Side-chain changes in a minibinder against a Priestia conjugative DNA transfer protein

The surface covered by the binder comprised a strand near the target's N-terminus, a loop bearing aromatic side chains, a helix of mixed acidic and nonpolar character, and the C-terminal tail. The target was a type IV secretory system conjugative DNA transfer family protein from Priestia, possibly a single domain of it. Every structure and binding effect described here was predicted by computation, and none was measured.

Target sequence: MSKKVEKAINSNEIVSATFNPFDYVISENDAREVAREIVITTINEDKLDFWYNAQISLLESLILYVKYEHPKDANLNKVKQLLDEHGDTRSSMDALFDELSTEHPAFSAYTIVKKSPDPVINHILVGLENTLANIHSTPVL

Starting sequence of the 82-residue binder: SEAEEIADLLLDQTNPELVASYEEAERTGKPVKASRVLTMKDGSKRRFLAIAKLIGPDEMEVVLLDFTNGKAFSYNLRLVDN

Here is the predicted structure of the unmutated complex.
Amino acid sequence: MSKKVEKAINSNEIVSATFNPFDYVISENDAREVAREIVITTINEDKLDFWYNAQISLLESLILYVKYEHPKDANLNKVKQLLDEHGDTRSSMDALFDELSTEHPAFSAYTIVKKSPDPVINHILVGLENTLANIHSTPVL
Amino acid sequence: SEAEEIADLLLDQTNPELVASYEEAERTGKPVKASRVLTMKDGSKRRFLAIAKLIGPDEMEVVLLDFTNGKAFSYNLRLVDN
């Protein structure tokens, strides 16, 4: 680390760009890191359990889906939209990913979620909807 | 202010996780992302997704995203030789 660090730009300047966490998603691991931060934002980290880890996996899958299938709209609002449209049933959510090639990063990421029994997936879907309702999707300066 | 307090916390050379993030960003030229919890002067804890990226030979941008409050903070840090 350098000897001297100083702030040159402050939050009071007018900046035309909002910050989009999708800009930092290159790999599947990046998508999981972003998903993890979003989910743990709504809870104390001590409360991370099977259900919240499953939400992380579902959110990771949706981030990857949006990044590759909707690159012009790649943001958390698009993820919320897909969850609203397909989150009522597992079959609707499964269908979203089943149309992808088996080599697609989102298909691979969703496989863990897809293996879950219906009552488990339905609980994960409701949980993630609640999680995303409690965050601000587009932090601003 | 909150923004000035956060800036001071980002400059803390005794924080090994911050130093490691800045060193990795400089070494690789790629953004380094991490979950950061900053303890404010009043004792409260603030959680951020922190992104550090080299934007010039001696300049680093650090962005903090707070999804709870819908706030973002952006800082340019100047790197100087030892």

Initially, the binder's fourth strand paired with the target's N-terminal strand, while its other strands lay across the target's F19, P21 and Y24 and the helix carrying D30 and E37. Each step edited the template, meaning the most favorable design at that point. Edited positions always belong to the binder.

Step 1. The edits S35A, E61P and F67P were together predicted to weaken binding. The variant could not be placed reliably, so its contacts are unknown. In the template, binder S35 hydrogen-bonded to target E37, and the loop residue F67 lay against target P21, I38 and P139. Losing that hydroxyl or ring may have mattered, as may a proline at position 61, in the third strand. The template was retained.

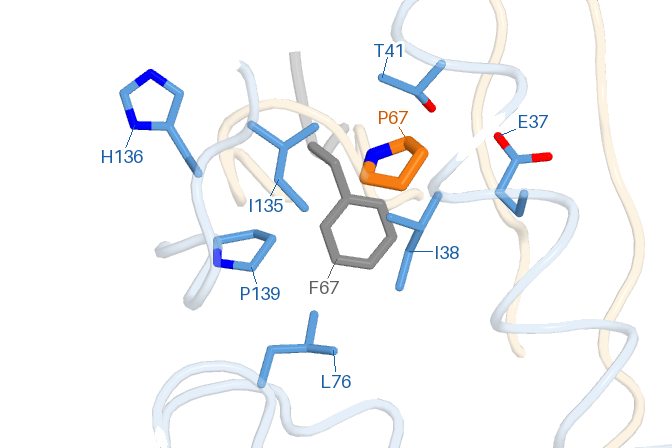
F67P near target I38, H136 and P139, with the variant laid onto the earlier pose, the old side chain gray, the new one orange and target residues blue. The close-ups each come from a single predicted structure, whose polar contacts are dashed; the text follows the consensus of the predictions, so the two can differ.

Step 2. Combining I51N, D66F and A72M was expected to hurt, and the set was dropped. No dependable pose emerged. Binder I51 had rested on target Y24 and A72 on target F19, whereas D66 only grazed target P139. A polar asparagine might suit the aromatic surface poorly, or the larger residues might crowd it, but these possibilities could not be separated.

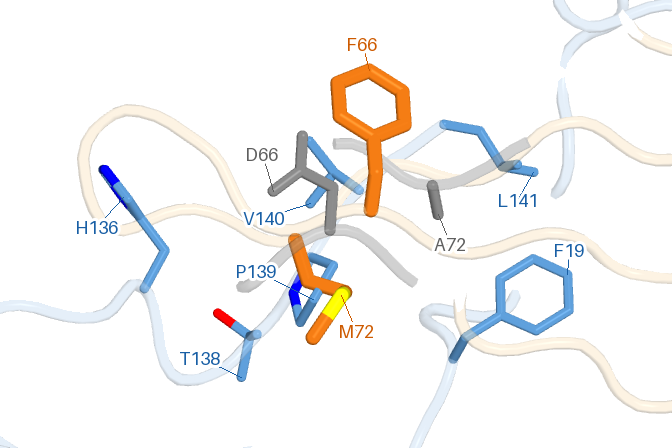
A72M and D66F, laid onto the earlier pose, near target F19, P139 and V140.

Step 3. With K33F alone, the binder was predicted to bind much more tightly. The lysine, in the first strand, had formed a salt bridge with target D30 and a hydrogen bond to the backbone of target Y24. Phenylalanine instead settled against target P21 and V34. Burying this nonpolar patch was probably worth more than the polar links, which compete with water. Binder S35 also gained contact with target I40, and this variant became the template.

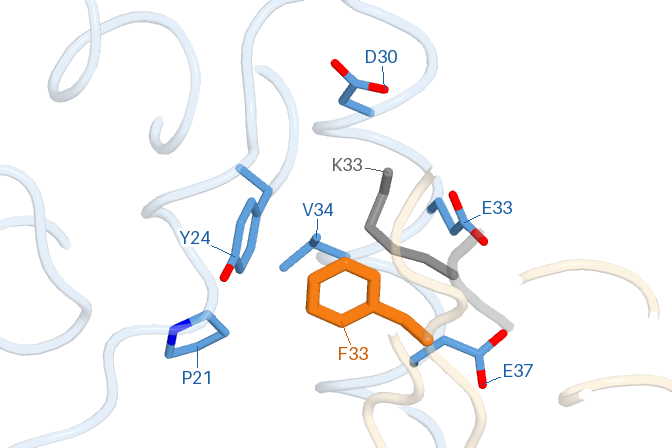
K33F among target P21, Y24, D30 and V34.

Step 4. E59L, L65P and N76V gave a design predicted to bind far worse, which was discarded. Binder position 59 lost its hold on target I9, and V76 kept a backbone hydrogen bond to I9 but lost the one to target N10. P65 still touched target F19, yet proline lacks the amide hydrogen used in strand pairing and may have distorted the third strand. This step could not apportion the blame.

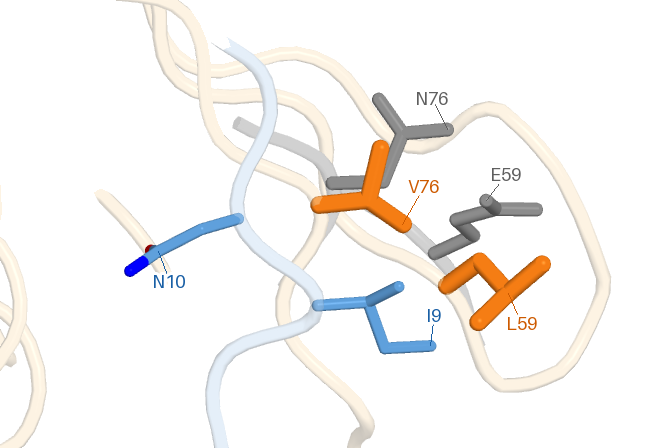
N76V and E59L beside target I9 and N10.

Step 5. F48W, in the second strand, was expected to hurt greatly and was not kept. Either ring only brushed target T41, but the neighboring binder residue R47 lost its salt bridge with target D46. The larger indole may have disturbed the binder's own packing, although the contacts hardly account for so large an effect.

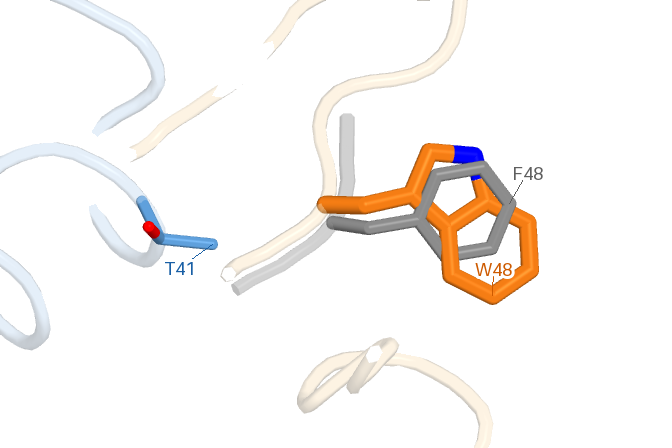
F48W near target T41.

Step 6. R78Q left predicted binding essentially unchanged. Glutamine removed a positive charge close to target K7 while preserving the backbone hydrogen bonds to target E6 and K7 and the contact with I9. This fourth-strand position therefore seemed to work mainly through its backbone. Arginine remained in the template.

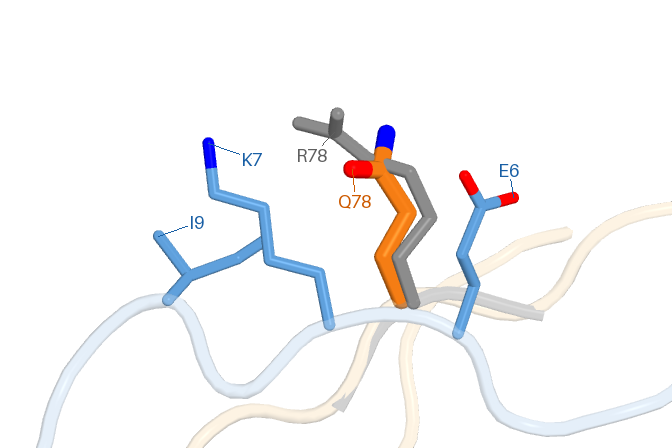
R78Q alongside target E6, K7 and I9.

Step 7. The A34M variant was predicted to bind much more weakly and was set aside. Both residues had only marginal contact with target E37. Nearby, however, binder F33 left target P21, L49 left T41, and R47 lost its salt bridge with D46. The long methionine plausibly displaced the first strand and its neighbors.

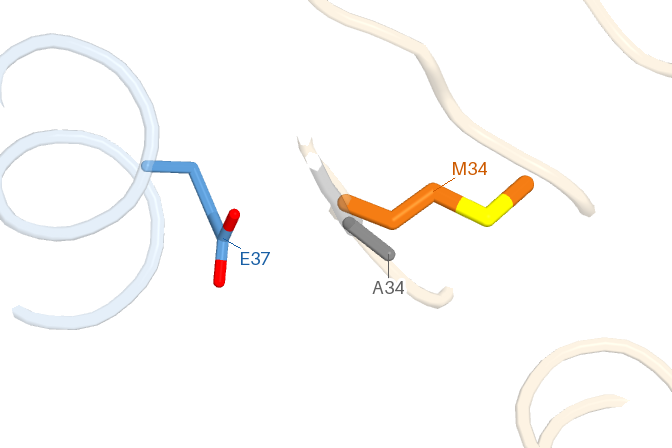
A34M near target E37.

Step 8. Introduced together, T68K, N69Q and N76P were expected to help. In the binder's loop, K68 made a hydrogen bond involving the backbone with target H136, which threonine had merely grazed, and Q69 came just within reach of that histidine. In the fourth strand, P76 bonded backbone to backbone with target A8, replacing the bonds to I9 and N10. Some neighboring backbone bonds disappeared, so the gain was not simply a matter of more pairing. No edit could be credited individually, and all three entered the template.

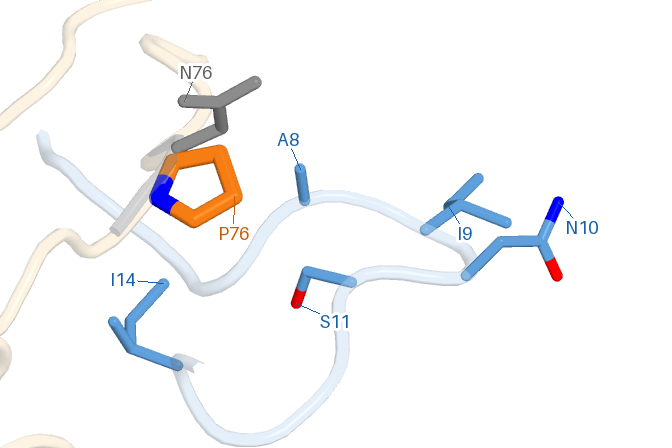
N76P beside target A8, I9 and N10.

Step 9. On its own, L65P was predicted to make binding far worse. Leucine had spanned target F19 and P21, whereas proline reached only F19. Binder F33 also lost P21, and S35 lost its hydrogen bond to target T41. Reduced nonpolar coverage and a distorted strand were likely causes, and this edit could have sufficed to explain step 4. Leucine was retained.

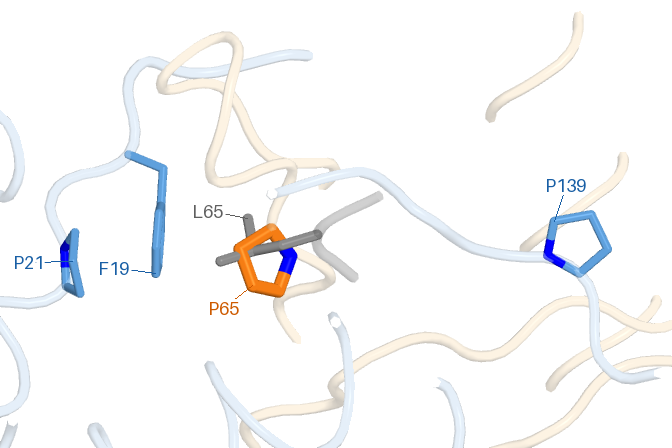
L65P with target F19, P21 and P139.

Step 10. A large predicted loss of binding followed L49S, D58Q and G70M, which were not carried forward. Binder S49 hydrogen-bonded to target E37 but gave up leucine's contact with T41, and Q58 lost the salt bridge to target K3. Methionine reached target P21 and I135, where glycine had only skirted H136 and T138. The pose shifted, perhaps to accommodate this bulk, though any of the edits could have contributed.

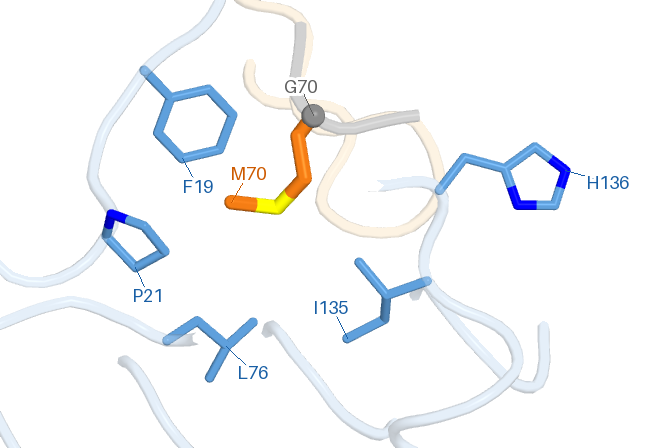
G70M near target P21, I135 and H136, with the old binder laid onto the new pose.

Step 11. With L11F, F33R and F73Y, the design was predicted to bind more weakly, so the template stood. Binder R33 formed a salt bridge with target D30 but abandoned P21 and V34, consistent with the preference inferred in step 3. In the first helix, F11 kept target V5 and K7 but lost E6, and position 73 remained peripheral. The arginine was a plausible cause, though not an isolated one.

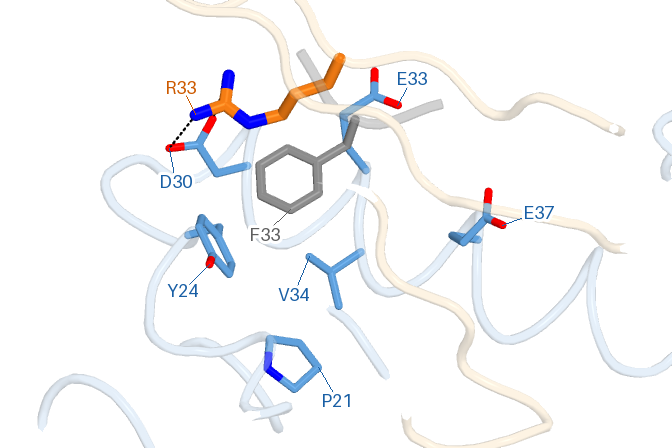
F33R among target P21, D30, E33 and V34.

Step 12. The combination of L11Y, G70L and N82S was expected to hurt substantially and was rejected. Binder Y11 preserved leucine's contacts with target V5, E6 and K7, while L70 pressed against target H136. The terminal S82 still hydrogen-bonded to target S2, but their backbone pairing was lost, as were the contacts of binder D58 and L79 with target K3. Fraying of the paired strands or crowding at position 70 might explain the result.

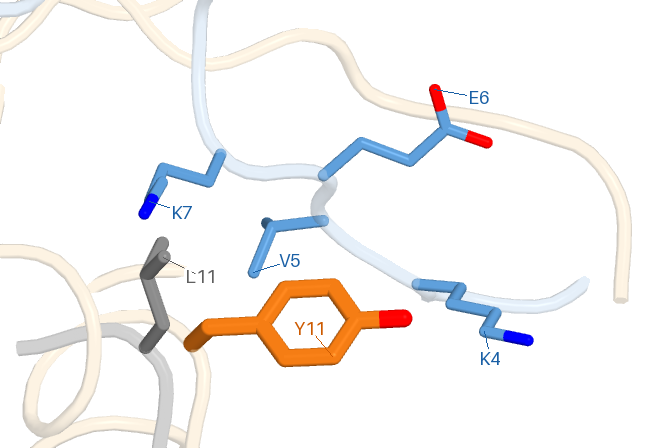
L11Y beside target K4, V5, E6 and K7.

Step 13. L10W was predicted to bind worse, and leucine was kept. This first-helix residue had lightly touched target V5, and tryptophan found no lasting partner. Binder Q13, Y22 and E26 lost their contacts with target K4, V5 and K3, respectively, while binder N15 moved onto K4 and V5. The effect was probably indirect, arising from rearrangement around the binder's helices.

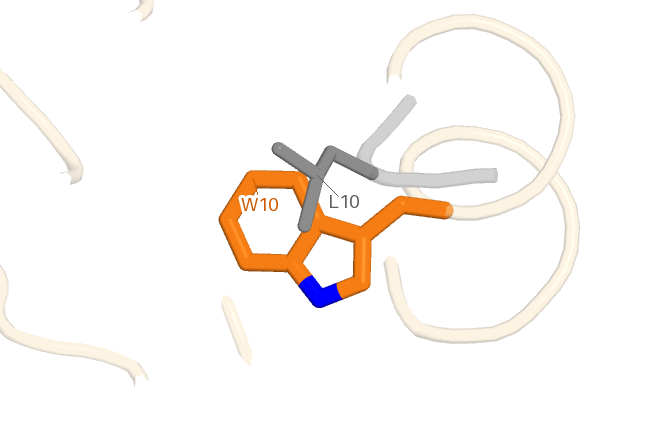
L10W, with no target residue close enough to be drawn.

Step 14. P31Y, K68N and Q69Y together yielded much weaker predicted binding and were abandoned. Binder Y31 lay against target Y24, as proline had, and Y69 stayed at the fringe of target H136, so neither ring found a new partner. N68 lost the hydrogen bond to H136. That loss may have mattered, but the distant rearrangement seen in step 13 also recurred, leaving the cause uncertain.

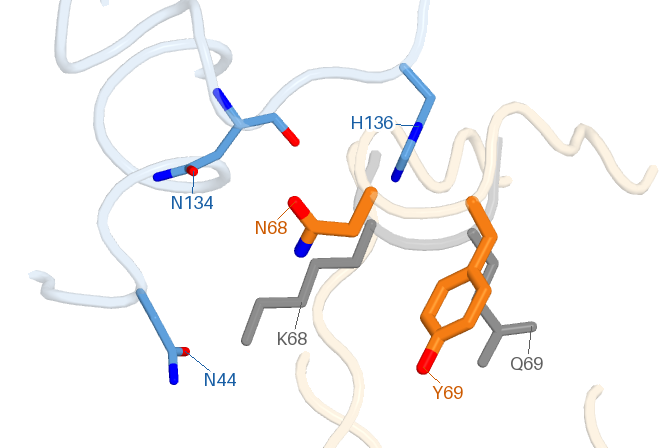
K68N and Q69Y near target N44, N134 and H136.

Step 15. The variant carrying R47F, K68L and A72F was predicted to bind far more weakly, and the template was unchanged. Binder F47 still covered target I40, T41 and N44 but could supply neither the hydrogen bond to N44 nor the salt bridge with D46. L68 exchanged its bond to target H136 for contact with T41. Although F72 reached target V15, S16, F19 and V140, binder F33 lost P21. The added nonpolar contact apparently did not offset these losses.

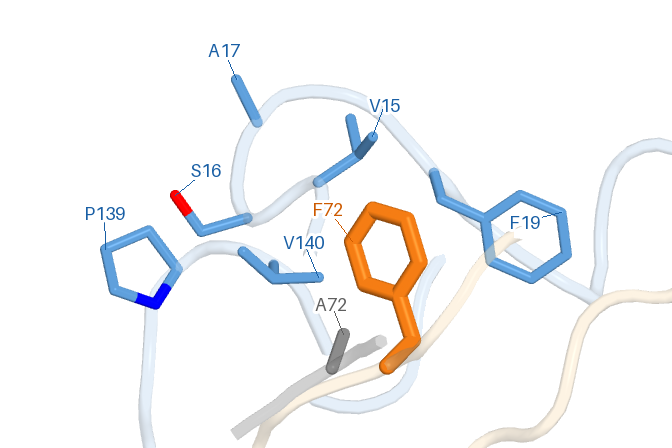
A72F among target V15, S16, F19 and V140.

Step 16. F33K, Q69N and N82Q were expected to hurt binding and were not adopted. The restored lysine regained its salt bridge with target D30 at the expense of P21 and V34, again suggesting that this position preferred the nonpolar patch. Binder N69, like glutamine, only skimmed target H136. Q82 touched target K3 and K4 but lost the hydrogen bonds to S2, which may also have contributed.

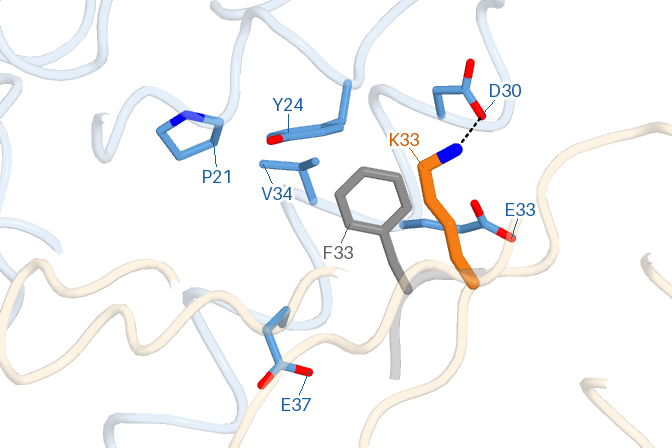
F33K among target P21, Y24, D30 and V34.

The best design overall was the template from step 8, carrying K33F, T68K, N69Q and N76P. It was predicted to bind far better than the starting design, with a confidently modelled interface.

Final sequence: SEAEEIADLLLDQTNPELVASYEEAERTGKPVFASRVLTMKDGSKRRFLAIAKLIGPDEMEVVLLDFKQGKAFSYPLRLVDN

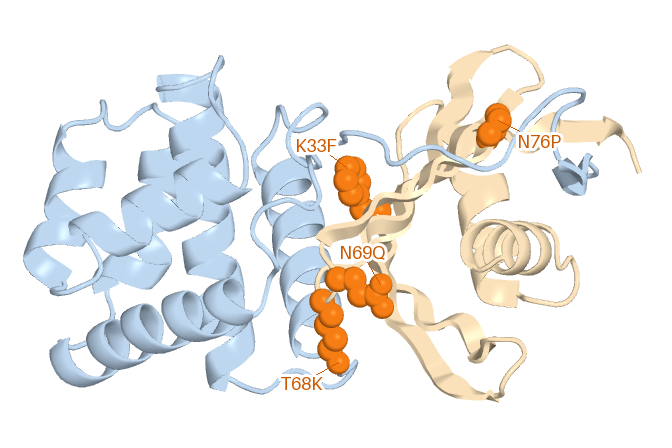
The final complex, with the target pale blue, the binder pale orange and side chains that differ from the start shown as orange spheres.

On this target, the predictions favored nonpolar coverage of F19, P21 and V34. The clearest evidence supported phenylalanine over lysine at binder position 33 and leucine over proline at 65. In the final model, binder I51 and V63 also covered target F19, while L49 and F67 lay along the target's helix. Polar groups appeared useful around this center, with binder R47 meeting target N44 and D46, K68 meeting H136, and D58 meeting K3, although none was edited alone. The binder's fourth strand and tail held the target's N-terminal stretch largely through backbone pairing, tolerating glutamine at 78 and, in combination, proline at 76. The predictions disfavored proline at 65 and added bulk at 10, 34 and 48, despite the slight direct contact of those last positions. With less certainty, they also argued against replacing glycine 70 with a large side chain.